# Side-chain changes in a nanobody against NAD(+) diphosphatase

The target is NAD(+) diphosphatase from Corynebacterium argentoratense: MDADPQETYPRIDPAIIVAVRNKDTLLMARNAQRPGFFSLIAGYVSVEETIEDTVARELMEETGLRCHNVQYWGSQPWRNNTLMLGFFADSDGVVVGEPDGELEEIRWMTRHDIEALGKEQLPNPASIARRMINEWIHDQPRRP

The starting binder is a nanobody: EVQLVESGGGLVQAGGSLRLSCVASGITGDLDMVAWYRQPPGNERDWVATIIPRGPYYADSVKGRFTVSRDNAKNTLYLQMNSLEPEDTATYYCWDDDRGIWGQGTLVTVSS

Computed backbone of the complex, before any changes:
Amino acid sequence: MDADPQETYPRIDPAIIVAVRNKDTLLMARNAQRPGFFSLIAGYVSVEETIEDTVARELMEETGLRCHNVQYWGSQPWRNNTLMLGFFADSDGVVVGEPDGELEEIRWMTRHDIEALGKEQLPNPASIARRMINEWIHDQPRRP
Amino acid sequence: EVQLVESGGGLVQAGGSLRLSCVASGITGDLDMVAWYRQPPGNERDWVATIIPRGPYYADSVKGRFTVSRDNAKNTLYLQMNSLEPEDTATYYCWDDDRGIWGQGTLVTVSS
Repeated sequence: MDADPQETYPRIDPAIIVAVRNKDTLLMARNAQRPGFFSLIAGYVSVEETIEDTVARELMEETGLRCHNVQYWGSQPWRNNTLMLGFFADSDGVVVGEPDGELEEIRWMTRHDIEALGKEQLPNPASIARRMINEWIHDQPRRP
Repeated sequence: EVQLVESGGGLVQAGGSLRLSCVASGITGDLDMVAWYRQPPGNERDWVATIIPRGPYYADSVKGRFTVSRDNAKNTLYLQMNSLEPEDTATYYCWDDDRGIWGQGTLVTVSS
């Protein structure tokens, strides 16, 4: 009896990315490893963690902020076998935890602040990060 | 020192085609995330296309007309531009996203 070939599935590493709103501002973050470059809060899903819990955990760890109204926006396969899972969320902006020091700077930016950034200071337009930022700037509904 | 050098620009009539090249020198690895931008006269630099290992992405204004590709053996990024329109007139720049480096640009003029 021939053994059936065993299927193997490629390893896909899920990561969340979250656009956090407070009134008319968006939370933007600069990682120390990429000077001059602002993006959204992102991080890998941990073992036995839901993607929703990952959003709250990564935000708390990196910024000390709580969030609510967490809403899935969409996903993007990306390089290095990563699946990016995009969320919008709200925060009251009150820092209640100690950030873990991964980020060099976090800023609540208005639409004007973001529009004043140079092209090289923002994520590549092909990325889910840039598309989520653009959606918020234009105040449009989420895309499924 | 890593440098990006674009070439292939020129004058072309509307409806015509051009192929741009962007050659990377001083690179010790592959180009993983690279893009084409363009700057129309008197305007800001606009995104055209990005290529990453999973595939290319295009601005809506160029989908179906432009094709980005890469030759890893030559460390060269290409932009094939078909069905050119006067609105495509711009200086075209190559961008290495990971290294934060622009090329010096190549001018494309599309006449009616």

Numbering runs sequentially along each chain. All structures and effects come from computed models and interface scores, not from experiment.

The nanobody covers a target strand and its neighbouring loops. M33 in CDR1 and I52 and R54 in CDR2 rest against the strand around target W78, while binder T50 and D97 hydrogen-bond to target N124. Binder E44, D97 and D98 form salt bridges with target K119, R34 and R79, respectively. This design serves as the current lead until a variant surpasses it.

## CDR2 and the target strand

The first variant combines T to M at position 50 with R to I at position 54, and is inferior by the score. It cannot be placed reliably on the target, so its contacts are unknown. Methionine lacks the hydroxyl that T50 can offer target N124, a possible cause.

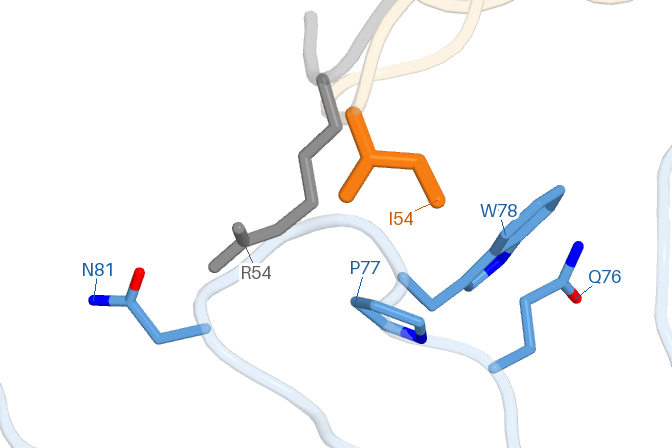
R to I at position 54, overlaid on the earlier pose near target Q76, P77 and W78, with the old side chain gray, the new one orange and target residues blue. Only one of the repeated predictions is pictured each time, with dashes for its possible hydrogen bonds; some don't hold up in repeat predictions, and the text doesn't count them.

Changing R to E at position 54 and D to L at position 98 is expected to reduce affinity. The binder shifts, and E54 gains a hydrogen bond to target Q76 but leaves W78. L98 touches target R79 without being able to pair with its charge, plausibly a costly trade.

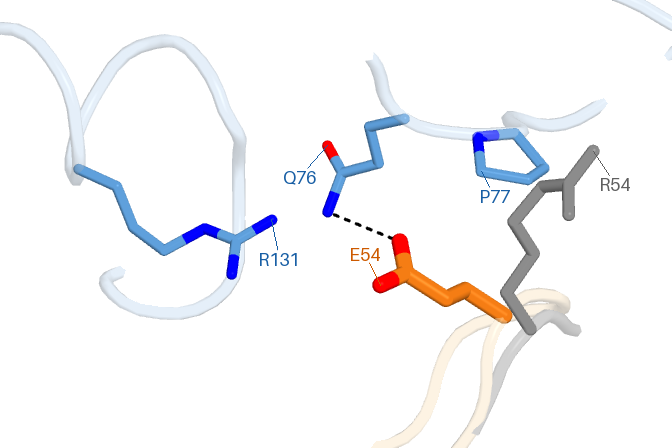
R to E at position 54, shown in the new pose with target Q76, P77 and R131.

With I to L at position 52 and R to Y at position 54, predicted binding is essentially unchanged. L52 still meets target W78, and Y54 covers P77 and W78 as arginine does, suggesting that positive charge is dispensable here.

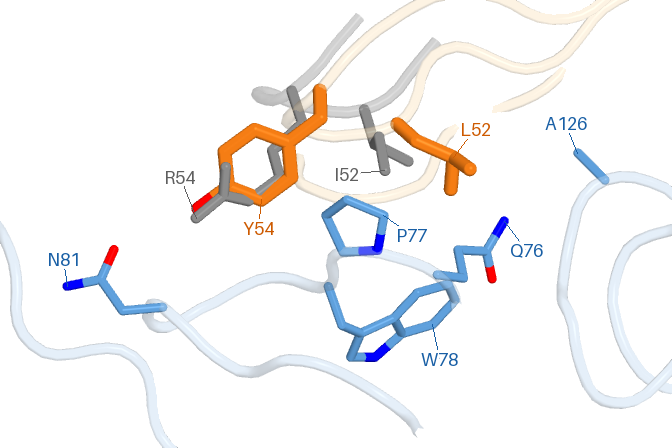
I to L at position 52 and R to Y at position 54, near target P77, W78 and A126.

## Around target N124 and R79

Y to E at position 57, together with D to E at position 97, is predicted to be beneficial. E57 keeps the contact with target A126 and adds a salt bridge to R131. E97 trades the salt bridge with target R34 for a hydrogen bond from its own backbone, lies against F37 and P123, and bonds to both the backbone and side chain of N124. Glutamate's extra carbon may supply the reach, though either change could account for the gain. This variant becomes the current lead.

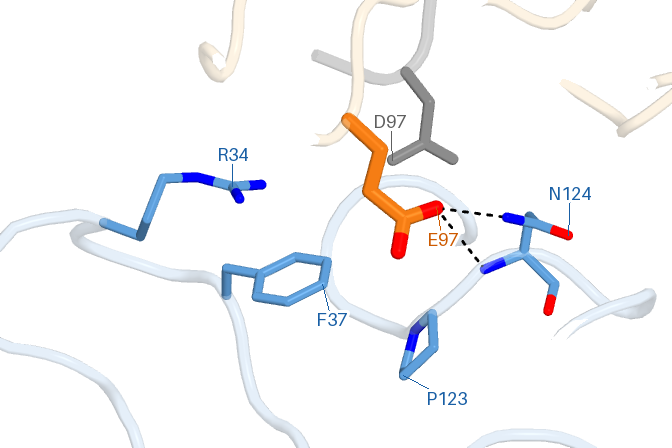
D to E at position 97, among target R34, F37, P123 and N124.

M to N at position 33 with R to N at position 99 is expected to enhance affinity, and both changes are carried forward. N33 stays against target W78, and its amide adds a hydrogen bond to N124 that methionine does not make. N99 merely grazes target R79, although removing a positive charge near it could also help. The backbone of binder D32 now bonds to that arginine.

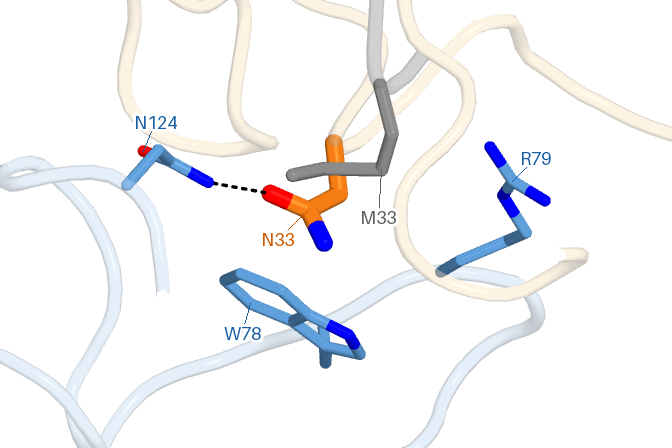
M to N at position 33, beside target W78, R79 and N124.

D to Y at position 32 is predicted to be neutral. Tyrosine preserves both the packing and the hydrogen bond with target R79, the latter made through the binder's backbone and so needing no particular side chain.

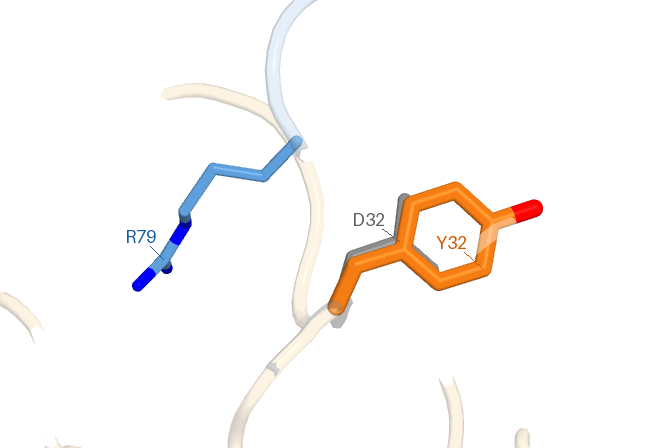
D to Y at position 32, next to target R79.

Predicted binding is reduced by E to Y at position 97. The ring lies against target F37, P123 and N124, but the hydrogen bonds to R34 and N124 disappear. This lone change suggests that packing cannot replace glutamate's polar contacts.

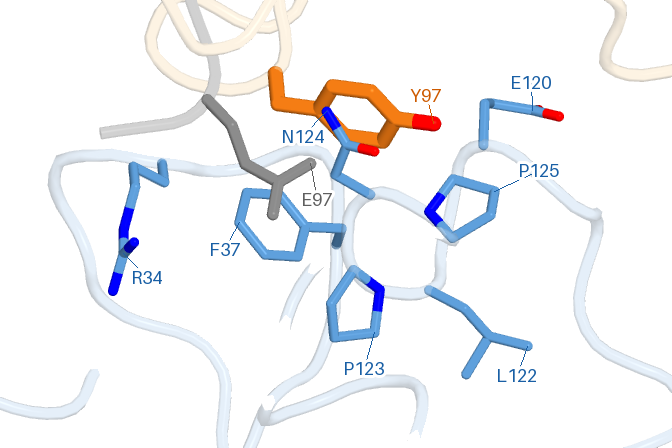
E to Y at position 97, with target R34, F37, P123 and N124.

## Across the three CDRs

P to L at position 53 plus E to Y at position 57 is far inferior by the score. L53 extends proline's contacts with target P77 and W78 to R79, while Y57 forfeits the salt bridge to R131. Binder D32 also loses its backbone bond, perhaps because proline helps hold the neighbouring loops in shape.

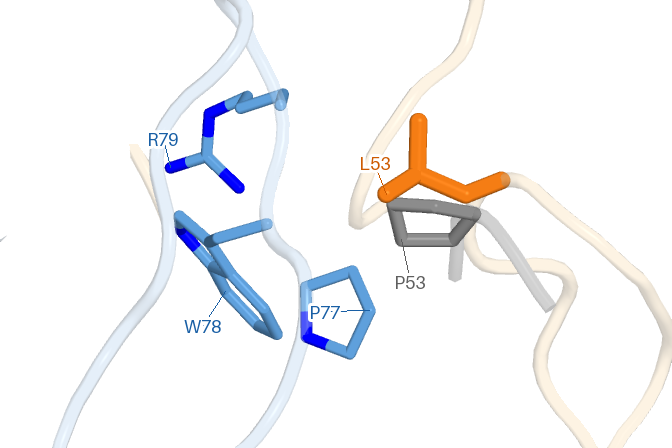
P to L at position 53, against target P77, W78 and R79.

Pairing W to M at position 95 with E to Y at position 97 is expected to reduce affinity sharply. Y97 again makes no hydrogen bonds, and M95 touches target E120 instead of F37. Neither position now covers F37, which may explain why the drop exceeds that for Y97 alone.

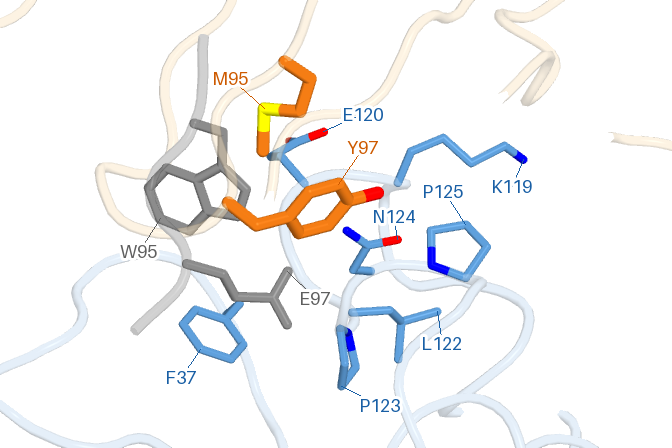
W to M at position 95 and E to Y at position 97, near target F37, E120, P123 and N124.

E to M at position 57 and N to T at position 99 leave predicted binding about the same. M57 retains the contact with target A126, and T99 only brushes the loop around R34. The salt bridge to target R131 goes at no evident net cost, so it appears optional.

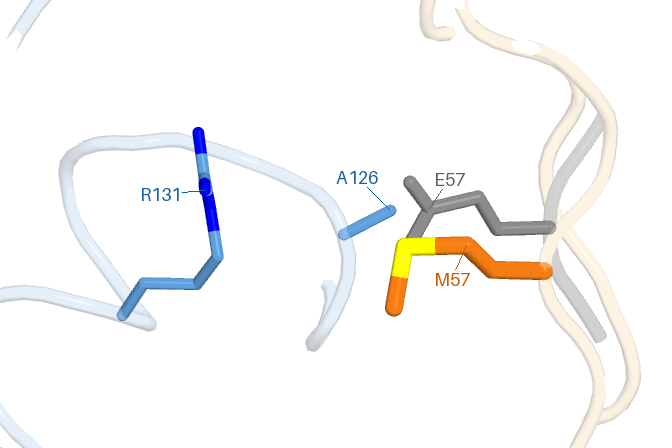
E to M at position 57, near target A126 and R131.

The combination of G to N at position 29 and T to S at position 50 is predicted to be strongly deleterious. Position 29 remains peripheral. Serine keeps the hydrogen bond to target N124 but, lacking threonine's methyl group, no longer nestles against N124 and A126. Binder N33 also loses its hold on target W78 and N124.

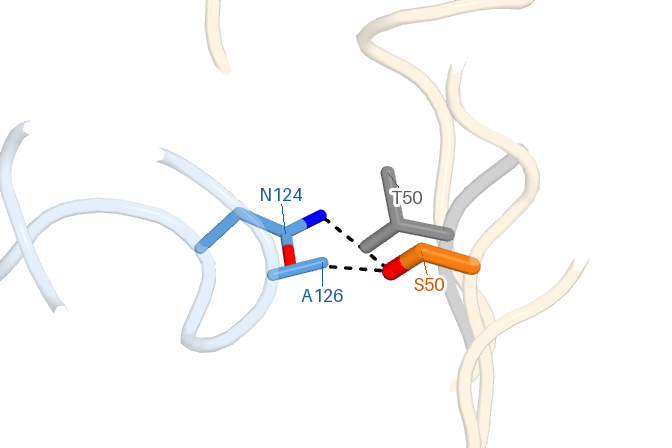
T to S at position 50, beside target N124 and A126.

Predicted binding is greatly reduced with G to Y at position 29 and P to F at position 53. Y29 scarcely reaches the target. F53 adds contact with target R79, but binder I52 leaves W78. Bulk may crowd this patch, or the loops may depend on glycine's flexibility and proline's rigidity.

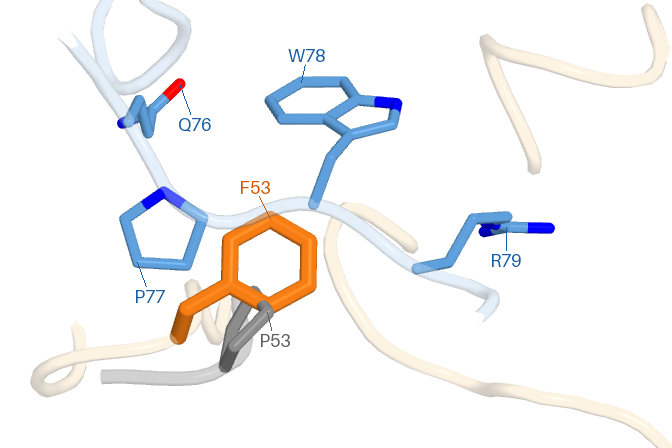
P to F at position 53, with target Q76, P77, W78 and R79.

A variant with D to E at position 32 and G to A at position 100 scores far below the current lead. E32 keeps the backbone bond to target R79 but loses the packing, and A100 settles against R34. Binder N33, T50 and E97 each lose an interaction with target N124, so these small changes may disturb the central fit.

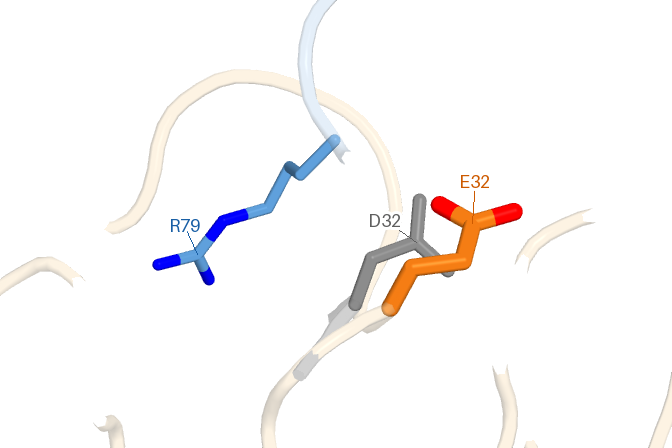
D to E at position 32, beside target R79.

## Around target W78

On its own, I to L at position 52 is superior by the score and gives the new current lead. Leucine touches target W78 and A126 just as isoleucine does, and binder D98 gains packing against W78. Leucine branches farther from the backbone and may fit better, though the contacts explain little. The earlier neutral result involves Y54 and a different background.

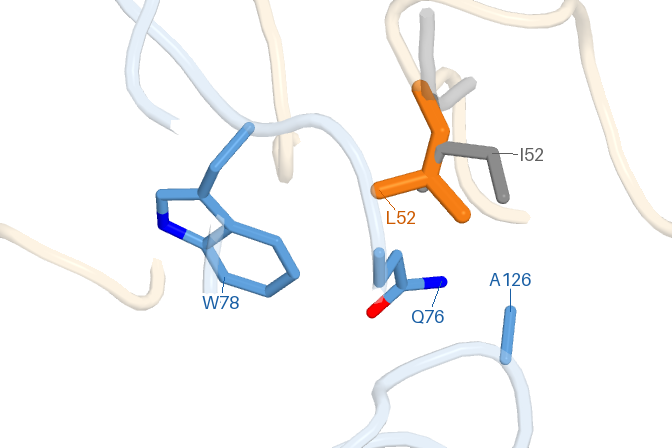
I to L at position 52, near target Q76, W78 and A126.

In this background, D to Y at position 32 leaves predicted binding unchanged. Y32 stays against target R79 but loses its backbone bond, while binder D30 makes backbone bonds to R79 and N80, possibly compensating.

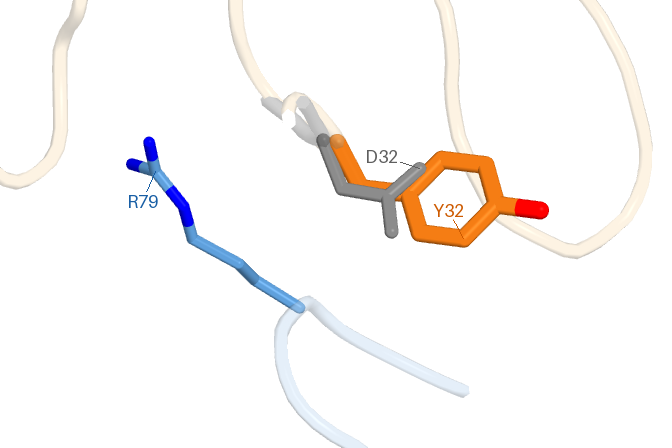
D to Y at position 32, alongside target R79.

N to D at position 33 with P to L at position 53 is expected to reduce affinity substantially. D33 bonds to the backbone of target R79 instead of N124, perhaps because it lacks asparagine's donor group. Binder L52 and L53 both lose contact with target W78.

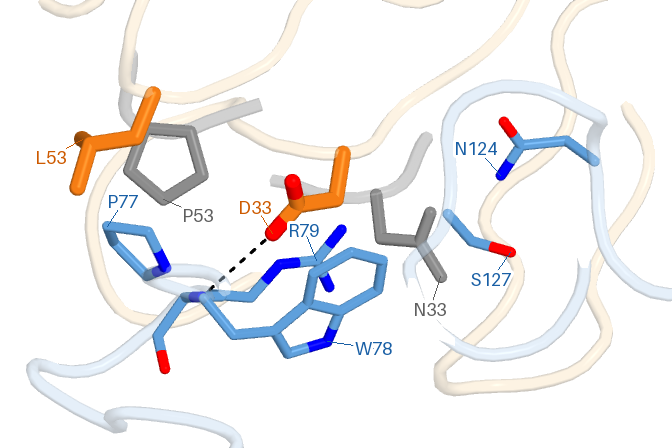
N to D at position 33 and P to L at position 53, near target P77, W78, R79 and N124.

D to P at position 32 and D to S at position 98 are together predicted to be highly deleterious. Proline has no backbone NH to donate and hardly meets target R79. S98 hydrogen-bonds to target W78 and R79 but cannot form the salt bridge, so both changes probably loosen the grip on that arginine.

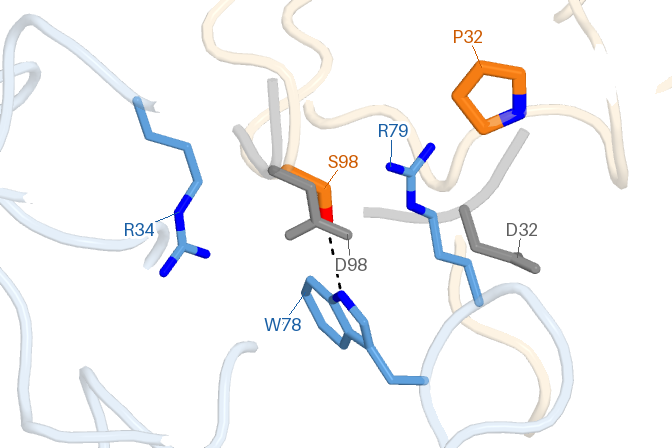
D to P at position 32 and D to S at position 98, with target R34, W78 and R79.

## The whole interface

The best design carries N33, L52, E57, E97 and N99. Its modelled interface is confident, and it is far superior to the start by the score.

Its sequence is: EVQLVESGGGLVQAGGSLRLSCVASGITGDLDNVAWYRQPPGNERDWVATILPRGPEYADSVKGRFTVSRDNAKNTLYLQMNSLEPEDTATYYCWDEDNGIWGQGTLVTVSS

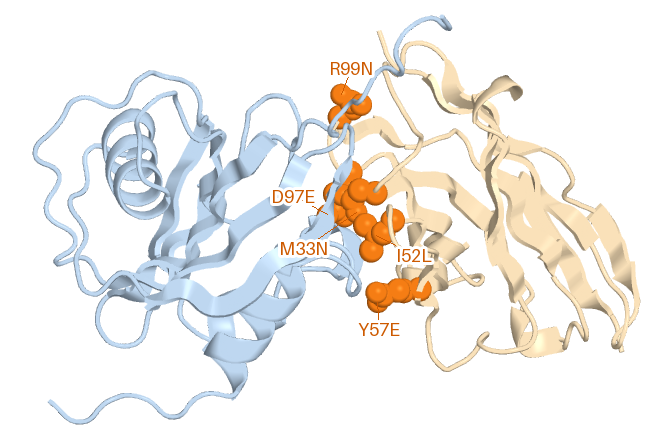
The final complex, with the target pale blue, the binder pale orange and side chains that differ from the start as orange spheres.

The predictions favor a binder that surrounds target N124 with hydrogen-bonding partners: asparagine at 33, threonine at 50 and glutamate at 97. On the strand, they favor leucine at 52 and proline at 53 against target W78, with aspartate at 98 pairing with R79. Binder W95 shares target F37 with E97, and framework D46 pairs with target K119.

Binder positions 32, 54, 57 and 99 allow some variation, but position 57 touches target A126 with every side chain tried. The models argue against tyrosine at 97. With less certainty, because the changes come in pairs, they also disfavor bulk at 53, loss of the charge at 98, proline or glutamate at 32, and replacing T50 or the glycines at 29 and 100.